# Substitutions in a nanobody against an FeS cluster biogenesis protein

The target is an FeS cluster biogenesis domain-containing protein from Eubacteriales, possibly a single domain of it. The site combines short stretches of strand, a loop rich in glycine and cysteine, and a charged loop leading into a helix.

Target sequence: MNIKIEPTVFAELKDAMTKEGKTAARFYASGCGCKGPVFDISFDHVKEDDVVEEFEGTKFVYEKDFAAALKAPEIIKTENGFAVKRSACGC

Starting nanobody: QVQLVETGGGLVQPGGSLRLSCTASGFTSDSYYMTWYRQAPGKQRELVAVIGISSGYSNYTDSVRGRFTISRDNTKNMVYLQMNSLKPEDTAVYYCNVDSSSSWGQGTQVTVSS

The two are predicted to dock like this:
């Protein structure tokens, strides 16, 4: 997994995770987009069945079934918090 | 090589039901996701539903949520799409896919018409 995140966004992500008292960032499939599943980020603790990736001292977790969709996720800051950048639809 | 075979399409009246089946073969992973797509004439192929094959976690596009159910059999070789409360706008060729691969089956036609 090659996580893409701007350094300032990453600092904000870590601060938010600490304020919620959580130890990991979770990628989860929140819906369907035109090119595949759509992912979002929540803050959580590591669970038994998680795939655990460490990136610059921070734990990122996800379900192994979605590894192919999470090869190079890009995390961005939005008005509503943090999100995974969605692929553009070739409509 | 990944091979995908869709079955179960047909002609139904509005409000009717169909169950689509997808058989996927030619890969060695036991941890992957399956998707159902549909393509109506003159439109882009759109993703309808997703399932994680090991976990059974599933999700849907908003237009089918509550009407369609994606599932897998006990062997995890087949994935189903149960389509209830069908509407004319559900008319399309339905395709399944593994990990959003570039391999596609022939699809199965679903037609919802009076």
């Amino acid at each position: 997994m090659n996580i893409k995140i701007e350094p300032t966004v990453f600092a904000e992500l870590k601060d938010a995770m600490t304020k919620e008292g959580k130890t990991a960032a979770r990628f989860y499939a929140s819906g369907c987009g035109c090119k595949g599943p759509v992912f979002d980020i929540s803050f959580d603790h590591v669970k038994e069945d998680d795939v655990v990736e460490e990136f610059e001292g921070t734990k990122f977790v996800y379900e192994k079934d979605f590894a192919a969709a999470l090869k190079a996720p890009e995390i961005i800051k939005t008005e509503n918090g943090f999100a995974v950048k969605r692929s553009a639809c070739g409509c | 090589q990944v091979q995908l075979v869709e079955t179960g399409g047909g002609l139904v009246q509005p409000g009717g039901s169909l169950r689509l089946s997808c058989t996927a073969s030619g890969f060695t992973s036991d941890s992957y996701y399956m998707t159902w797509y549909r393509q109506a004439p003159g439109k882009q192929r759109e993703l309808v539903a997703v399932i994680g094959i090991s976990s059974g976690y599933s999700n849907y596009t908003d237009s089918v949520r509550g009407r369609f159910t994606i599932s897998r059999d006990n062997t995890k070789n087949m994935v189903y799409l149960q389509m209830n409360s069908l509407k004319p706008e559900d008319t399309a060729v339905y395709y399944c896919n593994v990990d959003s691969s570039s391999s596609w089956g022939q699809g199965t036609q679903v037609t919802v018409s009076s």

Numbering is sequential along each chain and follows no antibody scheme. All structures and binding effects here are computed rather than measured, and may be mistaken.

At the start, the binder's CDR1 and CDR2 loops meet target residues E63 to F66. CDR2 also runs along the target strand at A29 to G31, the framework touches target C32 and G36, and CDR3 reaches target A68. Each trial modifies the baseline, meaning the best design so far, and is compared with it.

## Trial 1: I53Y/S55Y

I53Y/S55Y, in CDR2, is predicted to be severely damaging. Binder I53 only grazes target D65, but S55 hydrogen-bonds to target E63 and D65. With both tyrosines present, the nanobody has no reliable placement. A large ring probably cannot reproduce serine's close polar fit, although either substitution could be responsible.

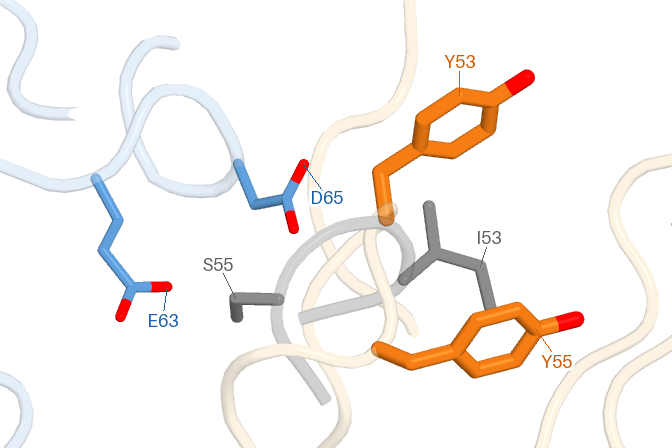
I53Y/S55Y beside target E63 and D65, with old side chains in gray, new ones in orange and target residues in blue. Here and below, any dashes link polar atoms that lie close in one sampled model; the text goes by what most predictions agree on, which may be fewer bonds.

## Trial 2: Y57M

Y57M, also in CDR2, is strongly disfavored by the calculation. The tyrosine rests against target A29 and F66 and hydrogen-bonds to the A29 backbone. Methionine is hydrophobic but flexible and has no hydroxyl, which may explain why no convincing complex emerges.

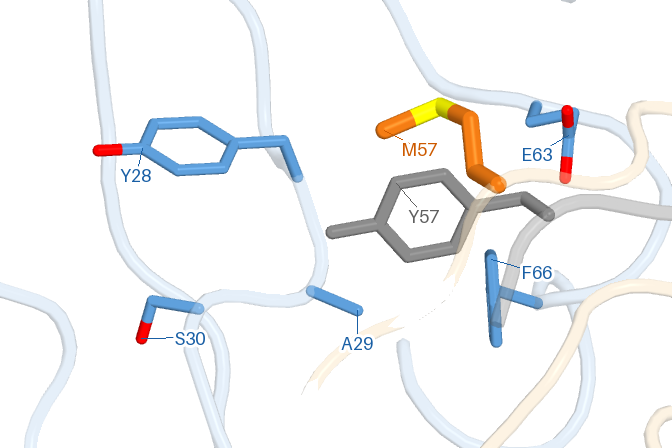
Y57M with target Y28, A29, S30, E63 and F66.

## Trial 3: Y32K/N59M

With Y32K/N59M, the modelled interface deteriorates sharply. Binder Y32 in CDR1 hardly reaches target D65, whereas N59 in CDR2 bonds to the backbone of target S30 and lies against target G31. The variant's position is too uncertain to show new contacts, and the added charge cannot be separated from the lost amide.

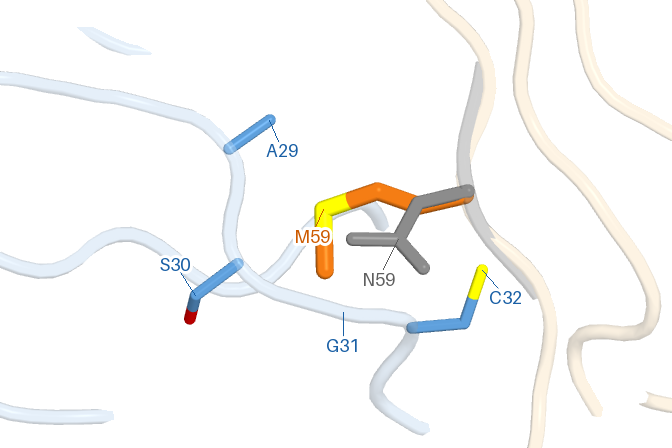
N59M overlaid on the baseline pose, near target A29 to C32.

## Trial 4: Y57E

Y57E makes the modelled interaction much weaker, leaving no dependable pose. Glutamate removes the ring that covers target A29 and F66. It would also bring a negative charge near target E63, so repulsion plausibly adds to the lost packing.

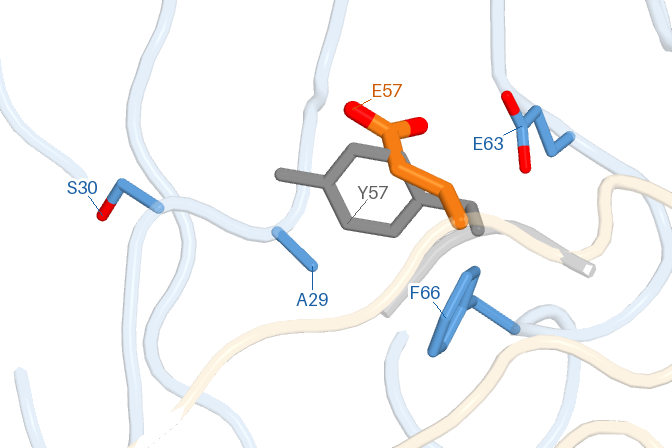
Y57E overlaid on the baseline pose, with target A29, S30, E63 and F66.

## Trial 5: S31I

In CDR1, S31I is predicted to be highly damaging. The serine sits against target K64 and hydrogen-bonds to the side chain and backbone of target D65. The variant cannot be placed with confidence, and a branched hydrophobic group may be too bulky for this polar spot.

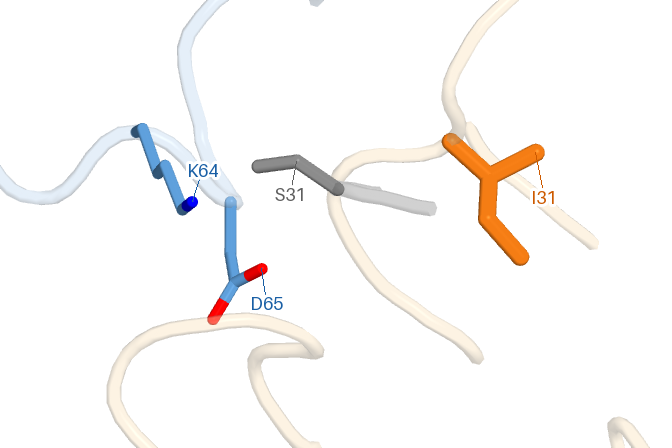
S31I overlaid on the baseline pose, beside target K64 and D65.

## Trial 6: G52K/S54K

The calculation heavily disfavors the CDR2 pair G52K/S54K. Binder G52 lightly touches target D65 and F66, while S54 holds D65 through both backbone and hydroxyl. Lysines might seem a natural match for an acidic patch, yet no credible pose results. The likely lesson is that opposite charge helps only where the side chain has room.

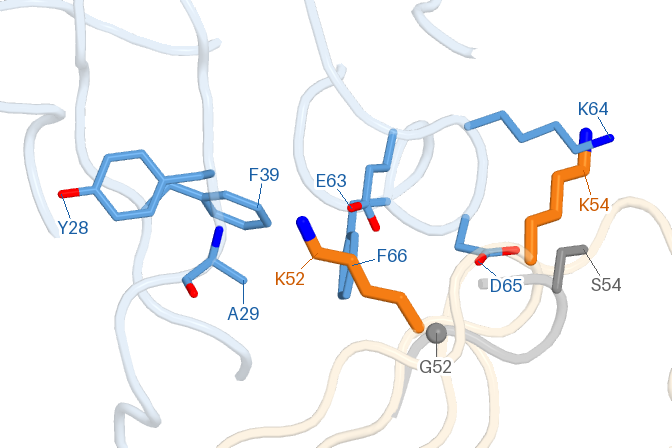
G52K/S54K overlaid on the baseline pose, with target Y28, A29, F39 and E63 to F66.

## Trial 7: Y32N/Y33F

The modelled interface deteriorates badly with Y32N/Y33F in CDR1. Binder Y32 makes only marginal contact, but Y33 packs against target P37, F66 and A69 and shares a main-chain hydrogen bond with target D65. Phenylalanine could in principle preserve these, so the old contacts do not explain why the pose becomes unreliable.

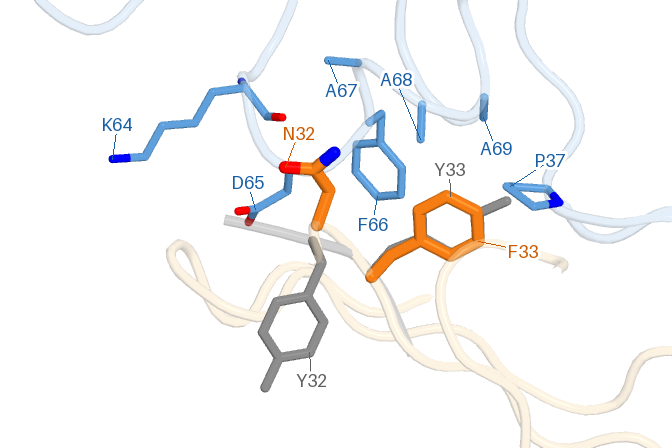
Y32N/Y33F with target P37 and K64 to A69.

## Trial 8: S31G/G52A

S31G/G52A is predicted to be highly advantageous and replaces the starting design as the baseline. Binder G31 gives up the serine's hydrogen bonds to target D65, while neighboring binder D30 gains a salt bridge to target K64. In CDR2, the new methyl of A52 settles against target D65 and F66, which glycine only brushed. Glycine may let CDR1 adjust while alanine fills a small gap, but neither can be credited alone.

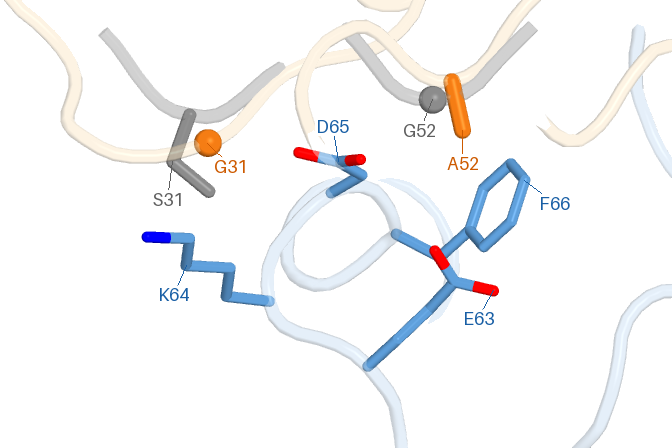
S31G/G52A beside target E63 to F66.

## Trial 9: D30S

With D30S, the modelled interaction gets weaker. The serine scarcely reaches target K64, and the salt bridge disappears. Binder N59 picks up a hydrogen bond to the backbone of target S30, apparently too little to replace the charge pair.

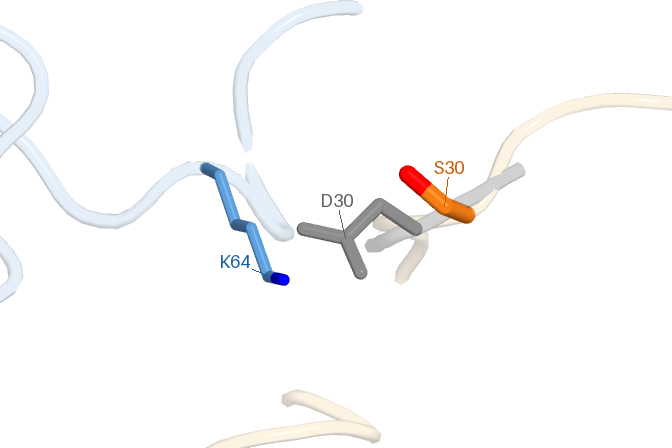
Binder D30S next to target K64.

## Trial 10: S55T

S55T is strongly disfavored by the calculation. In the baseline, the serine bonds to target E63 through its hydroxyl and to target D65 through its backbone. Threonine keeps both groups yet yields no trustworthy pose, suggesting that its extra methyl crowds the site or distorts the CDR2 turn.

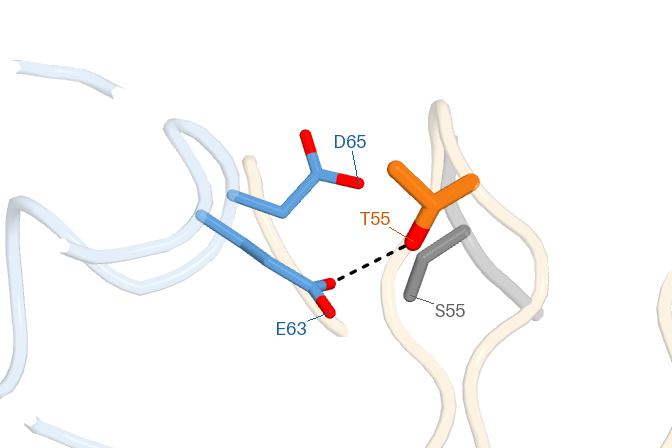
S55T with target E63 and D65.

## Trial 11: Y33L/S54R

Y33L/S54R is predicted to be damaging. Leucine packs against target P37, D65 and F66 but loses A69 and the main-chain bond to D65. Arginine keeps its backbone bond to D65, loses the side-chain bond, and puts positive charge beside target K64.

Binder S55 gains a bond to D65, but binder Y37, L47 and V50 lose contacts with target K35, G36 and C32, respectively. Repulsion and looser packing may both contribute.

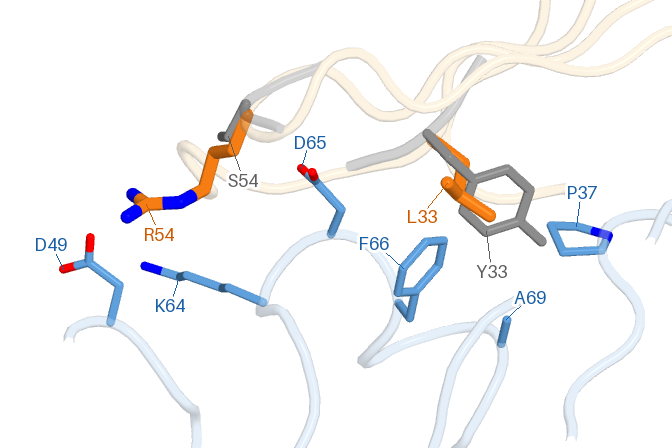
Y33L/S54R with target P37, K64, D65, F66 and A69.

## Trial 12: Y32E/Y33F

Y32E/Y33F leaves the modelled interaction far weaker, with no well-defined pose. Both baseline tyrosines bond to target D65 through their backbones, and Y33 covers target P37, F66 and A69. Glutamate could repel D65. Y33F is shared with trial 7, which casts suspicion on the missing hydroxyl without isolating it.

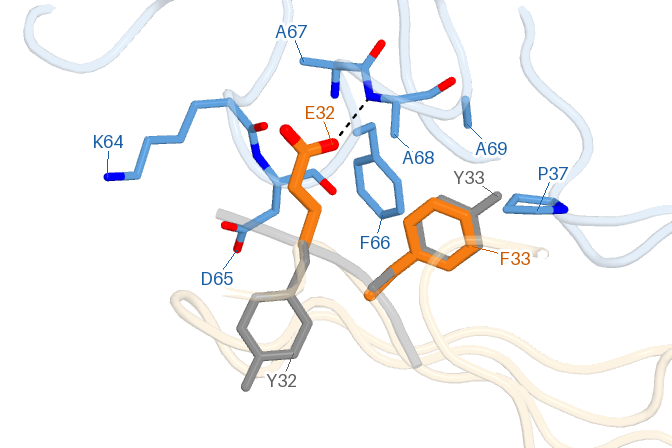
Y32E/Y33F with target P37 and K64 to A69.

## Trial 13: S54N/Y57T

With S54N/Y57T, the modelled interface improves, and both substitutions join the baseline. Asparagine preserves the hydrogen bonds to target D65 and adds packing against it. Threonine trades the ring's contacts with target A29 and F66 for a hydrogen bond to target E63. Binder L47 also reaches target G33, and binder N59 bonds to the backbone of target G31. Whichever substitution drives the gain, position 57 can do without a ring in this setting.

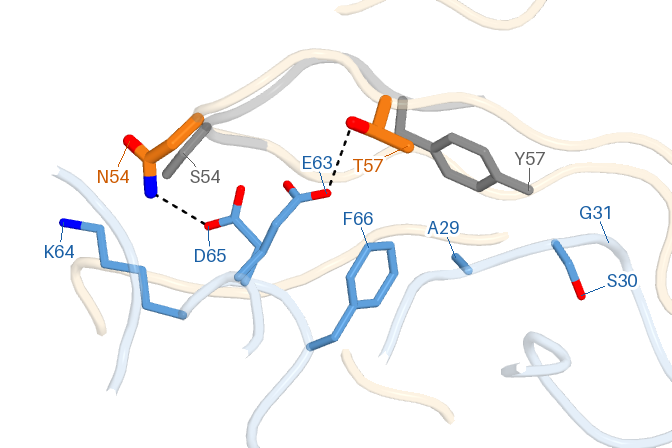
S54N/Y57T with target A29 to G31 and E63 to F66.

## Trial 14: S55A

The calculation disfavors S55A. Alanine retains the backbone bond to target D65 but cannot bond to target E63, and binder T57 loses its own bond to E63 too. The serine hydroxyl therefore seems to organize a small polar network around that carboxylate.

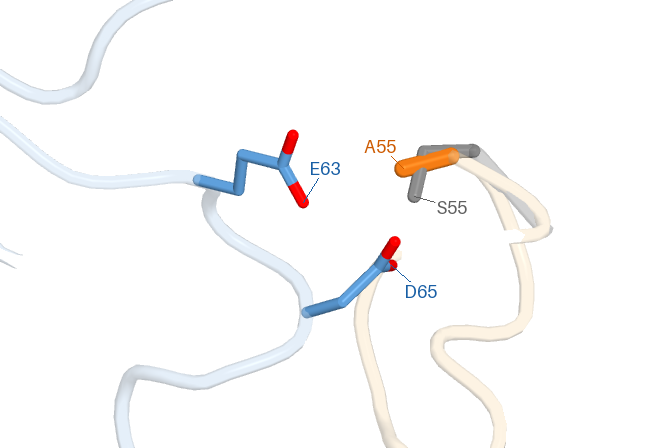
S55A beside target E63 and D65.

## Trial 15: G31N/N59S

G31N/N59S is predicted to be very damaging. Binder S59 keeps the asparagine's packing and hydrogen bond with target G31. Binder N31 now leans on target K64, and the salt bridge from binder D30 to K64 is lost, as is the bond from binder Y37 to the target K35 backbone. A side chain at binder position 31 may obstruct the charge pair, though N59S could also contribute.

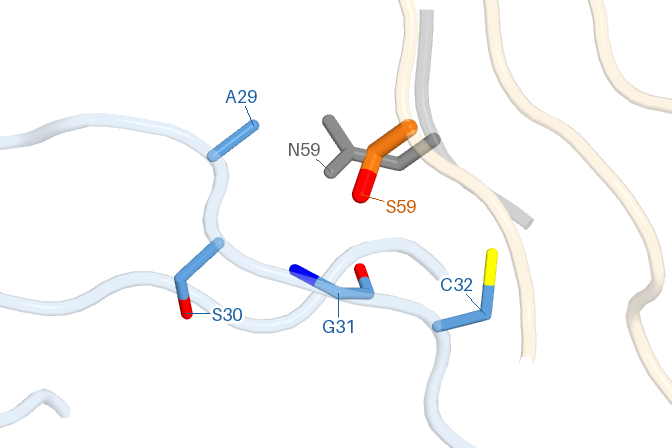
N59S against target A29 to C32.

## Trial 16: T57V/N59S

The modelled interaction gets much weaker with T57V/N59S. Valine has threonine's shape but no hydroxyl, so the bond to target E63 fades to a glancing contact. Binder S59 still touches target G31 but makes no bond to its backbone. Either polar loss could matter.

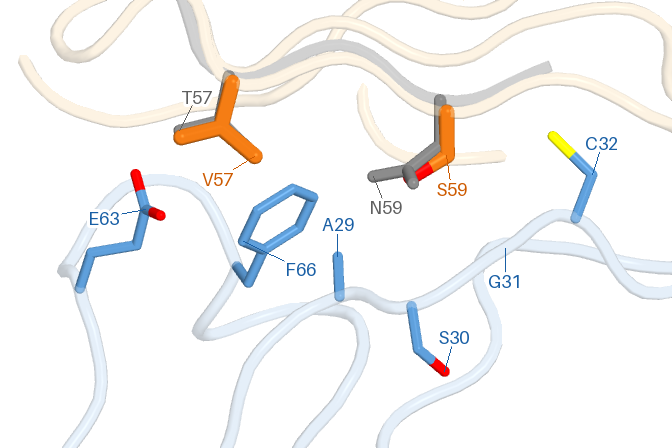
T57V/N59S with target A29 to C32, E63 and F66.

## Trial 17: Y33F/V50M

Y33F/V50M is heavily disfavored by the calculation. In the baseline, binder V50 in CDR2 touches target C32 and joins Y33 against target P37 and F66. The variant is modelled on a different surface, with F33 on target K14 and M17, and M50 on target T18 and G21 to T23. Methionine may overfill the original hydrophobic cluster, but its effect is entangled with that of Y33F.

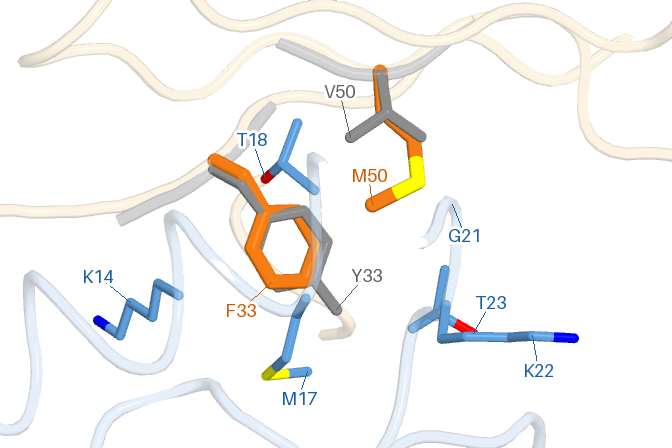
Y33F/V50M with the baseline binder laid onto the variant's pose, near target K14, M17, T18 and G21 to T23.

## Trial 18: D99Y

With D99Y in CDR3, the modelled interface deteriorates greatly. Tyrosine rests on target A68 as aspartate does, and binder S100 even gains a bond to the target K35 backbone. These contacts do not account for the result.

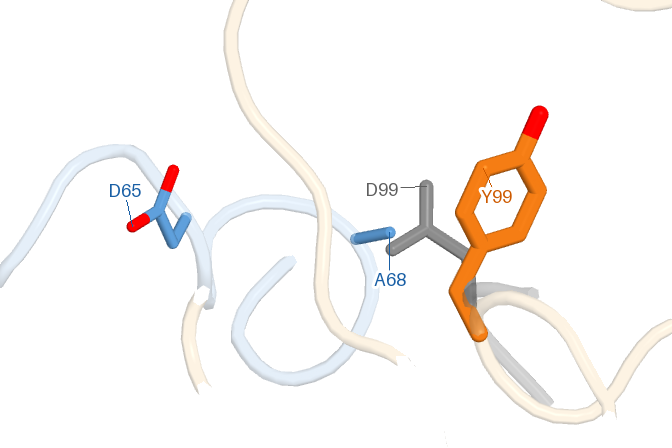
D99Y near target D65 and A68.

## Trial 19: N59L

N59L is predicted to be advantageous and is carried forward. Leucine gives up the hydrogen bond to target G31 but packs across both A29 and G31. Binder T57 gains contact with target F66 and binder S100 bonds to the target K35 backbone, while binder L47 leaves target G33. Covering these small strand residues seems worth more than the polar bond. Methionine here was disfavored in trial 3, but it came with Y32K and on an earlier baseline.

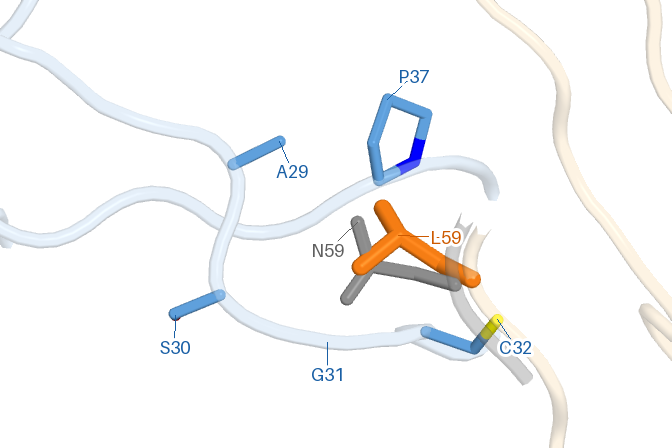
N59L with target A29 to C32 and P37.

## The best design and what the target wants

The best design carries S31G/G52A/S54N/Y57T/N59L. The calculation favors it strongly over the start and models its interface with confidence.

Final nanobody: QVQLVETGGGLVQPGGSLRLSCTASGFTSDGYYMTWYRQAPGKQRELVAVIAINSGTSLYTDSVRGRFTISRDNTKNMVYLQMNSLKPEDTAVYYCNVDSSSSWGQGTQVTVSS

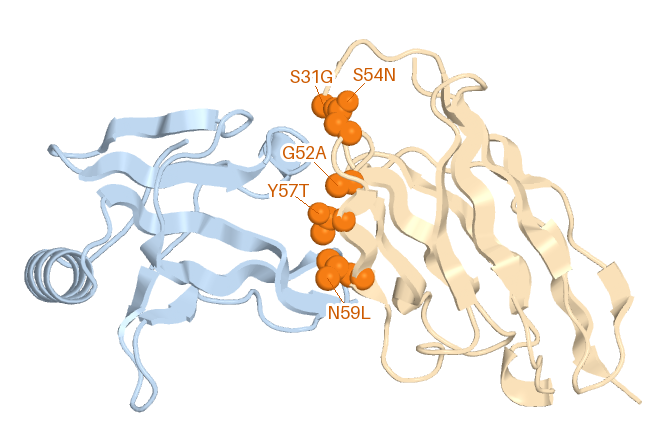
The final complex, with the target in pale blue, the binder in pale orange and side chains that differ from the start as orange spheres.

The predictions favor a binder that wraps closely around target D65, using the backbones of binder Y32, Y33 and I53 to S55, plus a compact polar side chain such as N54. On the flanks, target E63 takes hydroxyls from binder S55 and T57, and target K64 pairs with acidic binder D30. Serine is preferred at 55 over both threonine and alanine, while glycine at binder position 31 and alanine at 52 are favored together.

Beside this polar center, the predictions favor fitted hydrophobic packing: binder Y33 on target P37, F66 and A69, and binder L59 on target A29 and G31. The binder's framework extends the interface, with Y37 bonding to the backbone of target K35, Q44 to that of target C91, and L47 covering target C32 and G36. In CDR3, D99 rests on target A68 and is preferred to tyrosine.

The predictions argue against bulk at binder positions 31, 52 and 55, long positive side chains at 54, glutamate or methionine at 57, and removal of the D30 charge. Every variant that replaces Y33 is also disfavored. The warnings for positions 33, 52 and 54 rest on paired substitutions and are correspondingly less certain.